Mutating a nanobody against an Escherichia coli RHS repeat protein

The target was an RHS repeat domain-containing protein from Escherichia coli, possibly a single domain of it: VMGREHHTEYSGHDLPVKMRGPSGQSVRLQWQQHHKLSGIERAGTGAEGFRYDRHGNLLAWTDGNGVVWTMEYGPFDLPVARTDGEGHRWQYRYDKDTLQLTEVINPQGESYLYVLDN

The starting nanobody, numbered sequentially like the target: QVQLVESGGGLVQAGGSLRLSCAASGYTFSYYRMGWYRQAPGKERELVAGITSSGGSTYYADSVKGRFTISRDNAKNTVYLQMNSLKPEDTAVYYCAAFDSSRPNFVYWGQGTQVTVSS

Backbone model:
């Protein structure tokens, strides 16, 4: 780096465990099973946590404010619902042939239709 | 942000084989469900093969079953597509896609790699 410094520390499996930017801001990363991100600690904010089901799908995410989001999965490990800490549920639908997202249903039952990006 | 880097495309004679690779660069909060898609001139992009984040389940388009095999190395966050018994109709740009379950309405796409199968 030409006169600017940043710092990244790595695990024995080449995963970053600490990153610090030029202004001193830092992030610590925690990994399980040598490849699954399980936690993030940011200076000045609450820690984030991640839990996974036995299939390796993200089951729950705790954000830096302590709010827990949970996930539900259908066939092919497609995420079919997300529920926030207040019980608000978002639902997701997929094209049966491409397995790409086609519809998001908000907690009020309103649909948002999606066209695949090229 | 995740960047996907595809490799392994090229020109091959019918009946031949190619192996495509797709590596995720950058850091993520979770491992992705991955897929290979292809788009031939004048046609819509179609799913070729998909693989769950753990690698425990795979899915194939009918047109490639028995000829193509998807696999992944989660330690490297890399997905592979072994393409055997290639046919001219397999000619297309092949795209790698990564699906973040925490953001289901967003797809990371690679830039694509050309596969051309000559008769």
């Amino acid at each position: 780096v030409m006169g600017r410094e940043h710092h990244t520390e790595y695990s024995g499996h080449d995963l970053p465990v600490k990153m610090r930017g030029p202004s001193g801001q830092s992030v610590r990363l925690q990994w399980q099973q040598h490849h699954k991100l399980s936690g993030i600690e940011r200076a000045g904010t609450g820690a984030e946590g991640f839990r996974y089901d036995r299939h390796g799908n993200l089951l729950a995410w705790t954000d830096g404010n302590g709010v827990v989001w949970t996930m539900e999965y259908g066939p092919f490990d497609l995420p079919v619902a997300r529920t926030d800490g207040e019980g608000h549920r978002w639902q997701y639908r997929y094209d049966k042939d491409t397995l790409q997202l086609t519809e998001v249903i908000n907690p009020q039952g309103e649909s948002y239709l999606y066209v695949l990006d090229n | 942000q995740v960047q996907l880097v595809e490799s392994g495309g090229g020109l091959v004679q019918a009946g031949g084989s190619l192996r495509l690779s797709c590596a995720a660069s950058g850091y993520t909060f979770s491992y992705y469900r991955m897929g290979w898609y292809r788009q031939a001139p004048g046609k819509e992009r179609e799913l070729v093969a998909g693989i769950t984040s753990s690698g425990g389940s795979t899915y194939y388009a009918d047109s490639v079953k028995g000829r193509f095999t998807i696999s992944r190395d989660n330690a490297k966050n890399t997905v592979y597509l072994q393409m055997n018994s290639l046919k001219p109709e397999d000619t297309a740009v092949y795209y790698c896609a990564a699906f973040d379950s925490s953001r289901p309405n967003f797809v990371y796409w690679g830039q694509g790699t050309q596969v051309t199968v000559s008769s």

All structures here were generated by a model, and all effects on binding were predicted from them, not measured.

The first candidate carried F29I in CDR1, and its predicted binding was weaker. In the starting design, F29 lay against the target's L37, I40 and F50, and its backbone hydrogen-bonded to target Y52. The isoleucine variant could not be placed reliably. A smaller, branched side chain may have fitted this hydrophobic patch less well than a flat ring. The starting design remained the incumbent, the best so far.

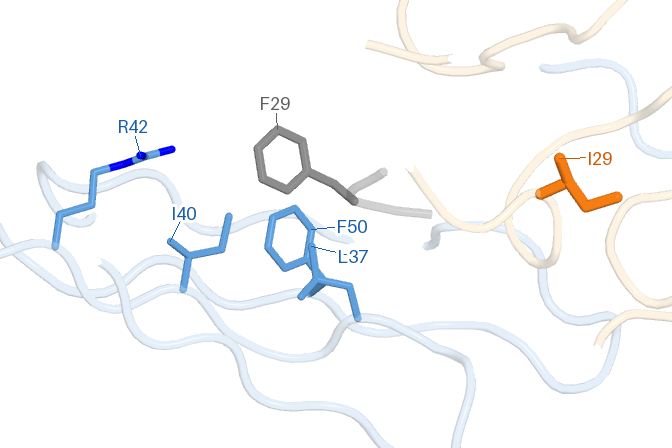
F29I laid onto the earlier pose near target L37, I40 and F50, with the old side chain gray, the new one orange and target residues blue. Only one of the repeated predictions is pictured each time, with dashes for its possible hydrogen bonds; the text follows the consensus of the predictions, so the two can differ.

P104L, in CDR3, also weakened predicted binding. The proline had rested against the target's P79 and Y92, whereas the leucine variant had no dependable docked position. Proline restrains the backbone while offering a compact nonpolar surface, and leucine probably could not reproduce that shape.

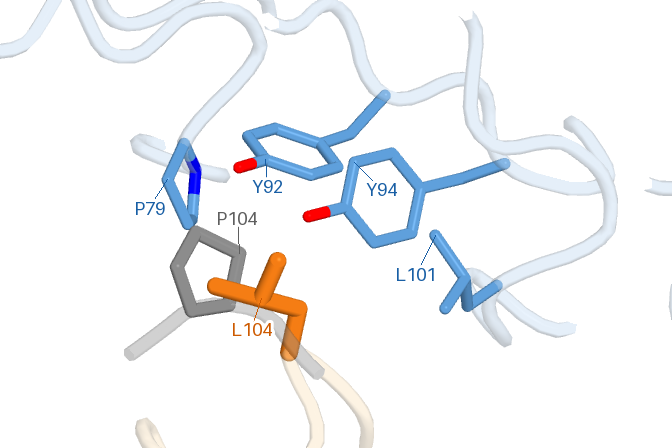
P104L with target P79, Y92, Y94 and L101.

With V107S, further along CDR3, predicted binding was stronger. Neither valine nor serine touched the target consistently, and binder S101 lost its contact with target Y73, so the contacts did not explain the gain. This candidate became the incumbent.

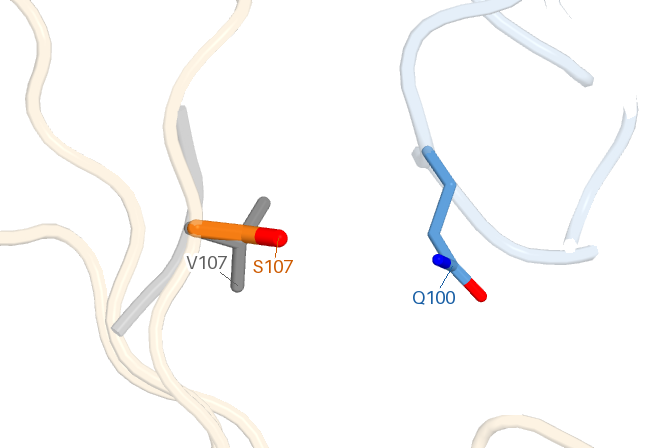
V107S with target Q100.

N105I left predicted binding essentially unchanged. The CDR3 asparagine had touched target Y114, and isoleucine reached L101 as well, a reasonable partner for a nonpolar side chain. Meanwhile, binder S30 lost a hydrogen bond to the backbone of target H35. The two effects may have offset each other, and the mutation was not kept.

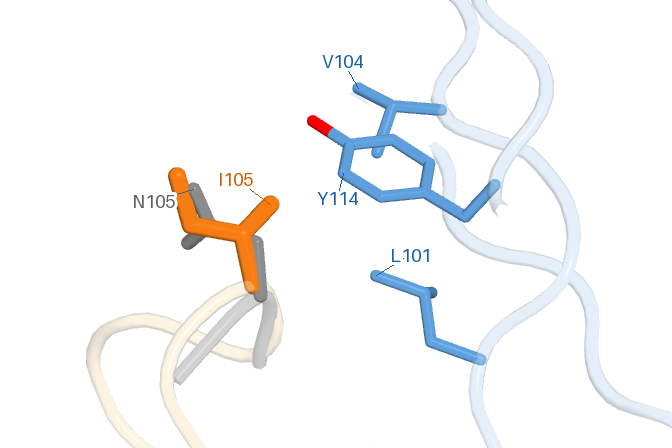
N105I with target L101, V104 and Y114.

Combining S101D and N105K made predicted binding much weaker. In the incumbent, S101 only grazed the target's M71, Y73 and P79, while N105 met Y114. The double mutant could not be positioned with confidence. Both mutations brought charge to largely uncharged contacts, which could be costly, but their effects could not be separated.

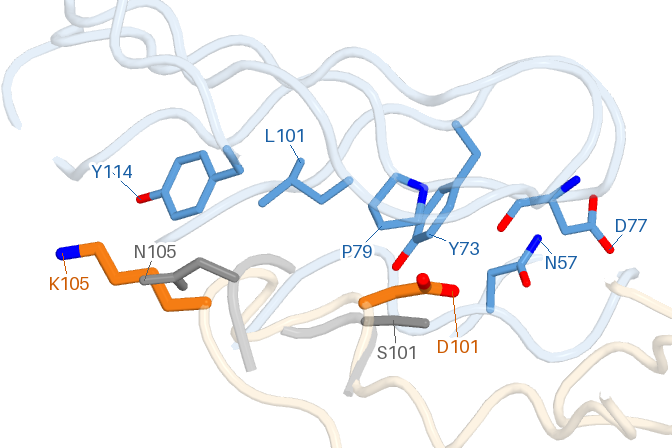
S101D and N105K laid onto the earlier pose, with target Y73, D77, P79 and Y114.

Predicted binding fell sharply with T52W in CDR2. The small threonine had sat against target D77, and the tryptophan variant had no reliable binding arrangement. The likeliest reading was that this spot lacked room for a large double ring.

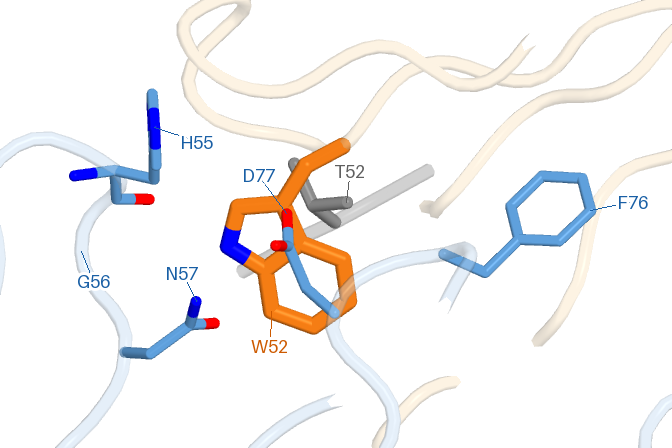
T52W with target N57, F76 and D77.

S54R, in the same loop, gave weaker predicted binding. Serine had hydrogen-bonded to the backbone of target H55. Arginine instead lay along H55 and G56, bringing its positive charge close to target K36. Binder S101 gained contact with P79, but binder S30 and S53 lost hydrogen bonds to the target backbone, and Y31 lost contact with target Y52. Charge repulsion and the missing bonds plausibly outweighed the added surface.

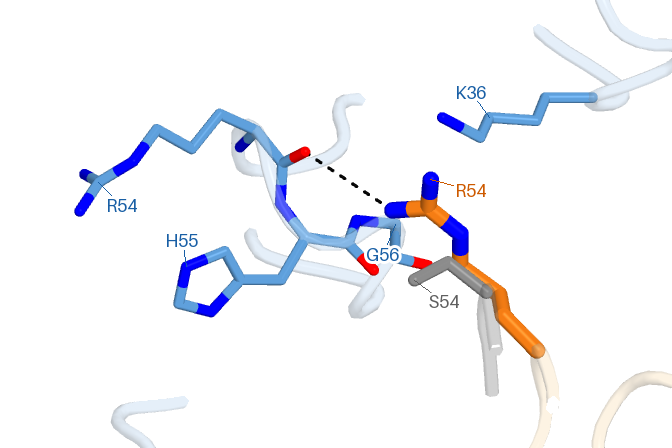
S54R with target K36, R54, H55 and G56.

S101N made no appreciable difference to predicted binding. Asparagine turned the serine's glancing contacts into a firmer one with target P79. The position thus seemed to tolerate a somewhat larger neutral side chain without benefiting from it, and the incumbent stayed.

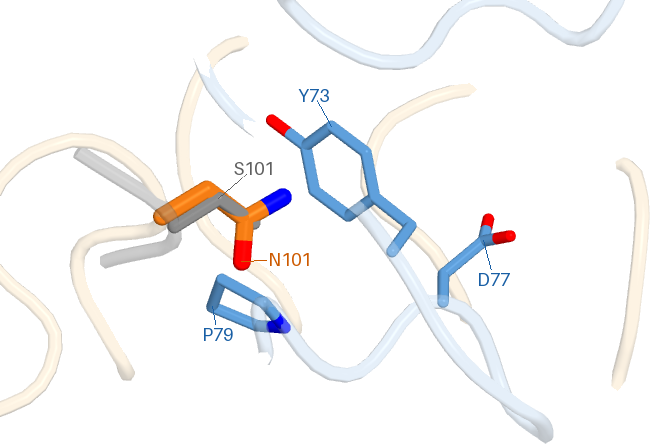
S101N with target Y73, D77 and P79.

Y59K, in CDR2, strengthened predicted binding. Lysine kept the tyrosine's contacts with target F76 and L99, as its long hydrocarbon stem allows. Binder R33, T52 and S57 now also touched F76, although framework N74 lost contact with target H35. Removing the bulky ring may have let the binder close around F76. The mutation was carried forward.

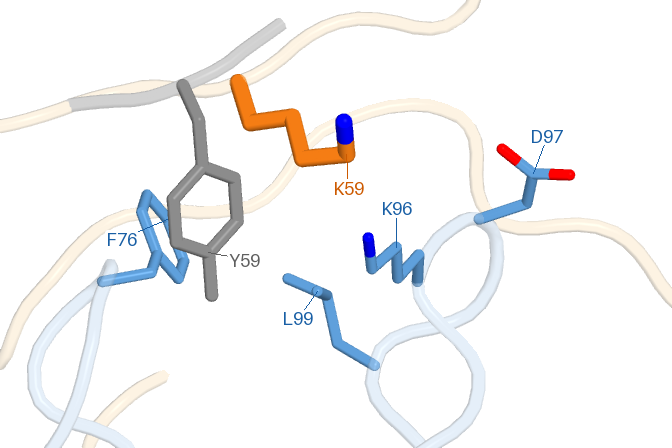
Y59K with target F76, K96, D97 and L99.

The candidate pairing F29Y with S101D had far weaker predicted binding. By this stage binder F29 had no persistent target contact, and S101 touched target Y73. The variant's placement was too uncertain to read new contacts from. Aspartate at 101 had now appeared in two heavy losses, perhaps because target D77 was nearby, but it was never tested alone.

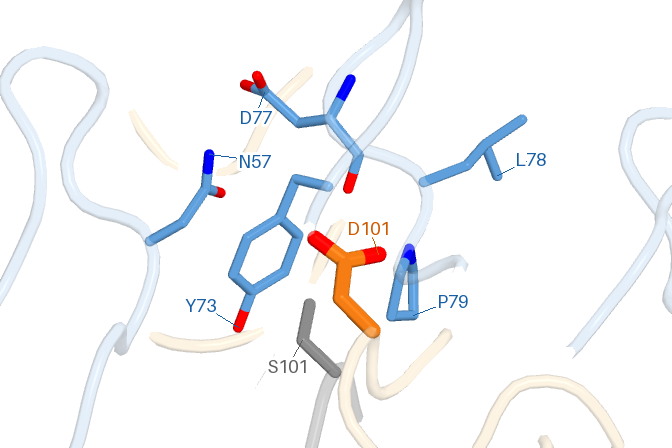
S101D laid onto the earlier pose, with target Y73, D77, L78 and P79.

R33K, in CDR1, weakened predicted binding despite conserving the charge. Arginine had lain against target F76 and L78. Lysine kept L78 and both touched D77 and hydrogen-bonded to its backbone, but it lost F76, as did binder S57. This suggested that arginine's reach and flat tip mattered beyond its charge.

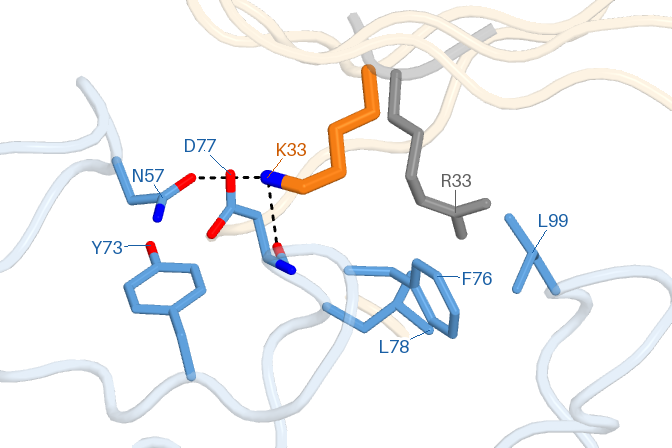
R33K with target F76, D77, L78 and L99.

For R33L, predicted binding was much weaker. Leucine might seem a natural partner for the arginine's neighbors, target F76 and L78, yet no trustworthy pose emerged. It is shorter and its side chain cannot hydrogen-bond, so hydrophobicity alone apparently did not suffice. R33 was retained.

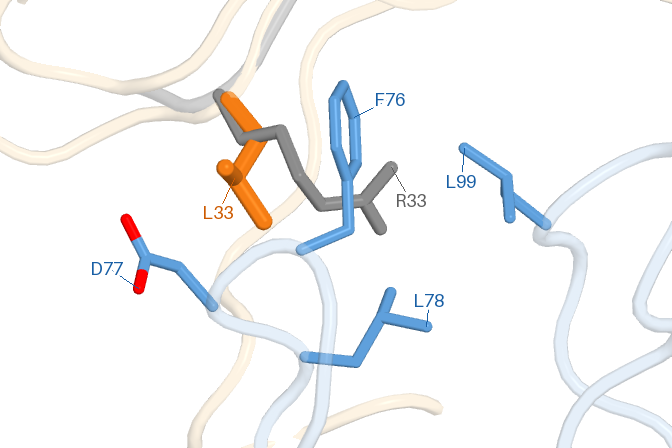
R33L laid onto the earlier pose, with target F76, D77, L78 and L99.

Predicted binding grew stronger with Y31F in CDR1. The tyrosine, which originally hydrogen-bonded to the backbone of target H35, only brushed that residue in the incumbent. Phenylalanine settled against target F50 and L58 instead. Binder S30 gained hydrogen bonds to target Y52 and the L37 backbone, and N74 regained H35. Dropping the hydroxyl probably let the ring occupy a nonpolar site and reseat the loop. This became the new incumbent.

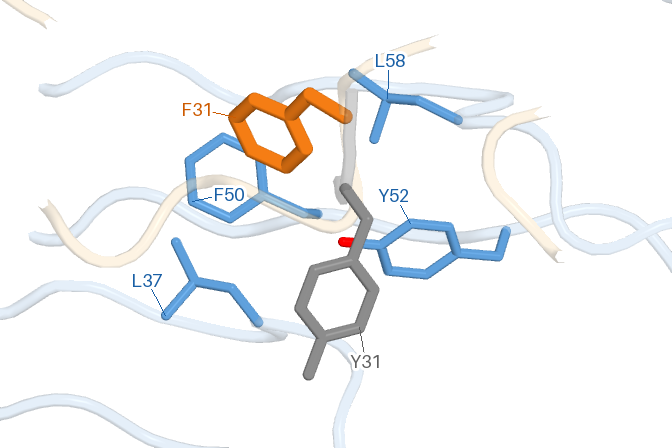
Y31F with the old binder laid onto the new pose, beside target L37, F50, Y52 and L58.

Together, T28Y in CDR1 and S53T in CDR2 made predicted binding stronger. T28 had scarcely reached target L37, whereas tyrosine covered L37 and I40 and hydrogen-bonded to R42. At binder position 53, serine's hydrogen bond to the target G56 backbone gave way to faint contacts with G56 and N57. An aromatic ring with a polar tip suits a hydrophobic patch edged by arginine, but neither mutation was tested alone, so the gain belonged to the pair. Both were kept.

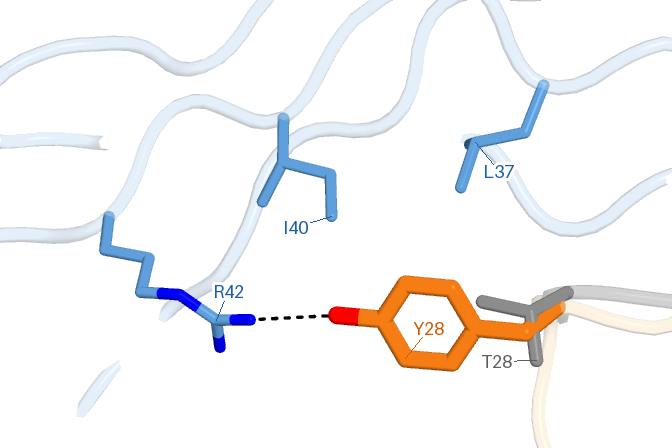
T28Y with target L37, I40 and R42.

R33P led to much weaker predicted binding. In this incumbent, arginine touched target L78 and hydrogen-bonded to the L99 backbone. Proline touched D77 and L78 but lost that bond, and the binder shifted. Binder F31 gained contact with target H35, and Y37 and T53 hydrogen-bonded to target Q100 and N57, respectively. However, binder Y28 left I40, and S30 lost its bonds to L37 and Y52. As with lysine and leucine, arginine's long, polar side chain appeared hard to replace.

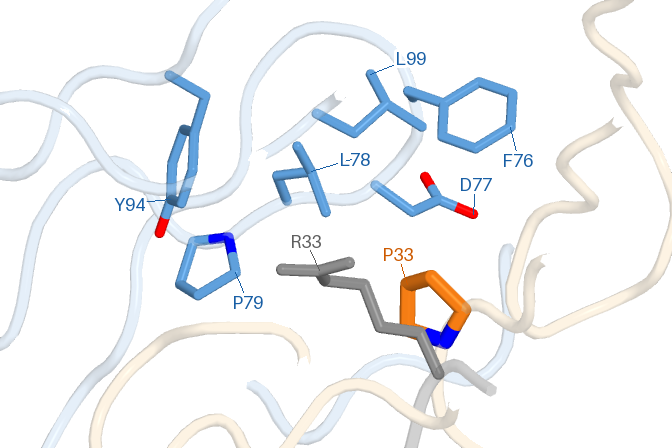
R33P with target F76, D77, L78 and L99.

With P104D, predicted binding dropped steeply. Aspartate formed a salt bridge with target R82 but gave up the proline's contacts with P79 and Y92. Binder F99 also lost target Q100, and S101 lost Y73. The new ion pair apparently could not make up for the lost fit, and, like the leucine result, this pointed to a need for proline's shape.

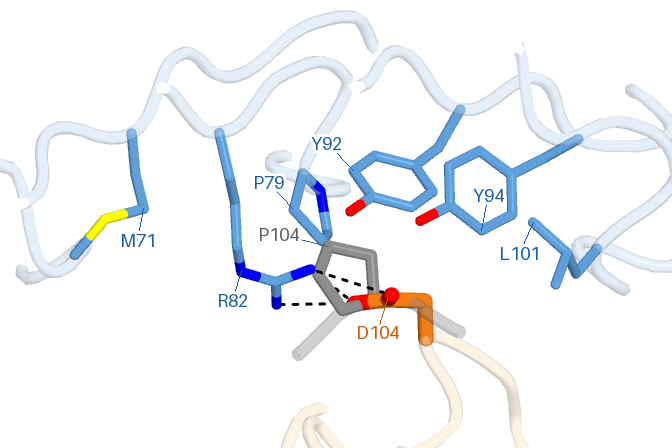
P104D with target P79, R82, Y92 and Y94.

Predicted binding held steady with S102A in CDR3. The hydrogen bond to target R82 came from the binder's backbone, so it survived removal of the serine hydroxyl. Binder R103 gained contact with target W61 without evident benefit, and the incumbent was unchanged.

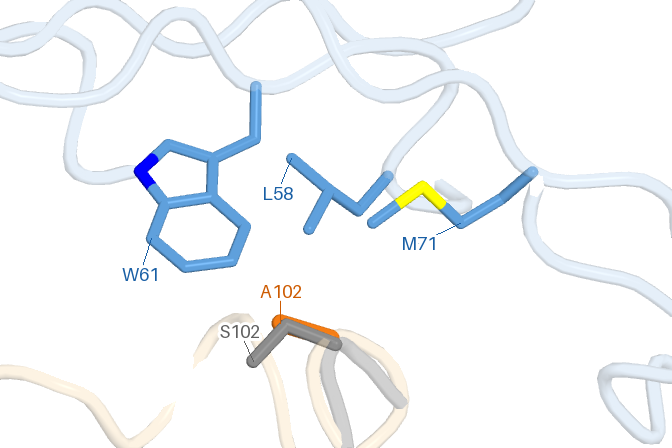
S102A with target L58, W61 and M71.

I51L in CDR2 combined with S102G also left predicted binding about the same. Leucine, like isoleucine, only skimmed target F76, and glycine kept the backbone bond to R82. Binder K59 gained contact with target D97. The side chain at 102 again seemed to matter little, and neither mutation was adopted.

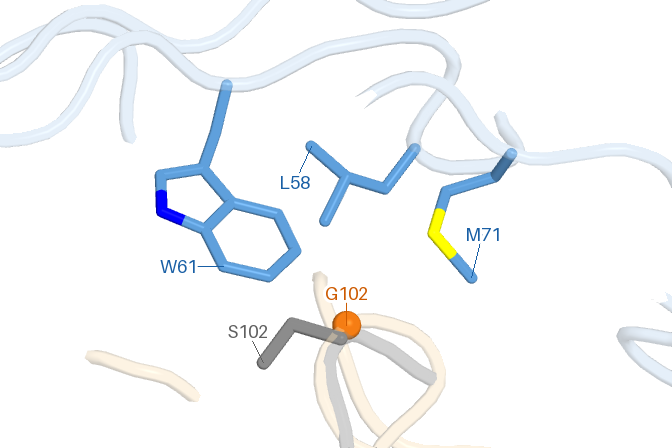
S102G with target L58, W61 and M71.

The best design overall carried T28Y, Y31F, S53T, Y59K and V107S. Its predicted binding was far stronger than that of the starting nanobody, and its interface was modelled with confidence.

Its sequence was: QVQLVESGGGLVQAGGSLRLSCAASGYYFSFYRMGWYRQAPGKERELVAGITTSGGSTKYADSVKGRFTISRDNAKNTVYLQMNSLKPEDTAVYYCAAFDSSRPNFSYWGQGTQVTVSS

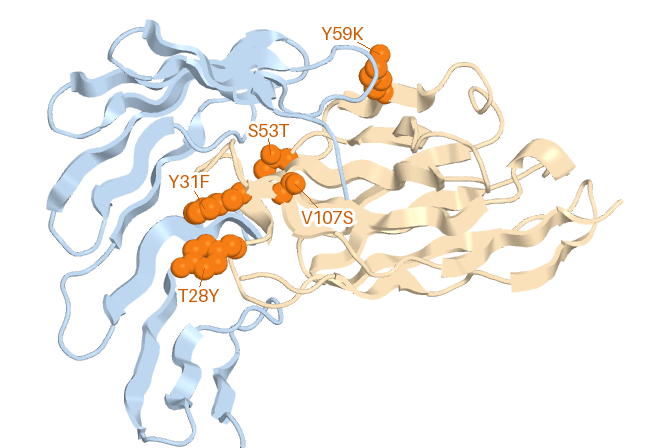
The final complex, with the target pale blue, the binder pale orange and the side chains that differ from the start as orange spheres.

For this target, the predictions favored aromatic CDR1 side chains on the hydrophobic strand surface. Binder Y27 covered target M19, L29, W31, L37 and I40, Y28 spanned L37, I40 and R42, and F31 met F50 and L58. Between them, binder S30 hydrogen-bonded to target Y52 and the L37 backbone. Around target F76, L78 and L99, the preferred binder residues were arginine at 33, lysine at 59 and a small threonine at 52, with serine at 54 bonding to the target H55 backbone.

In CDR3, the predictions favored proline at 104 against target P79 and Y92, a small neutral residue at 101, a backbone at 102 placed to bond with target R82, and, for unclear reasons, serine at 107. Framework Y37, R45, L47 and W109, never varied, held target T98 to Q100, D117 and N118.

The predictions argued against replacing binder R33 or P104, isoleucine at 29, great bulk at 52, positive charge at 54 near target K36 and, less certainly, aspartate at 101. A new hydrogen bond or salt bridge did not strengthen predicted binding when it came at the expense of the fit around target F76 or P79.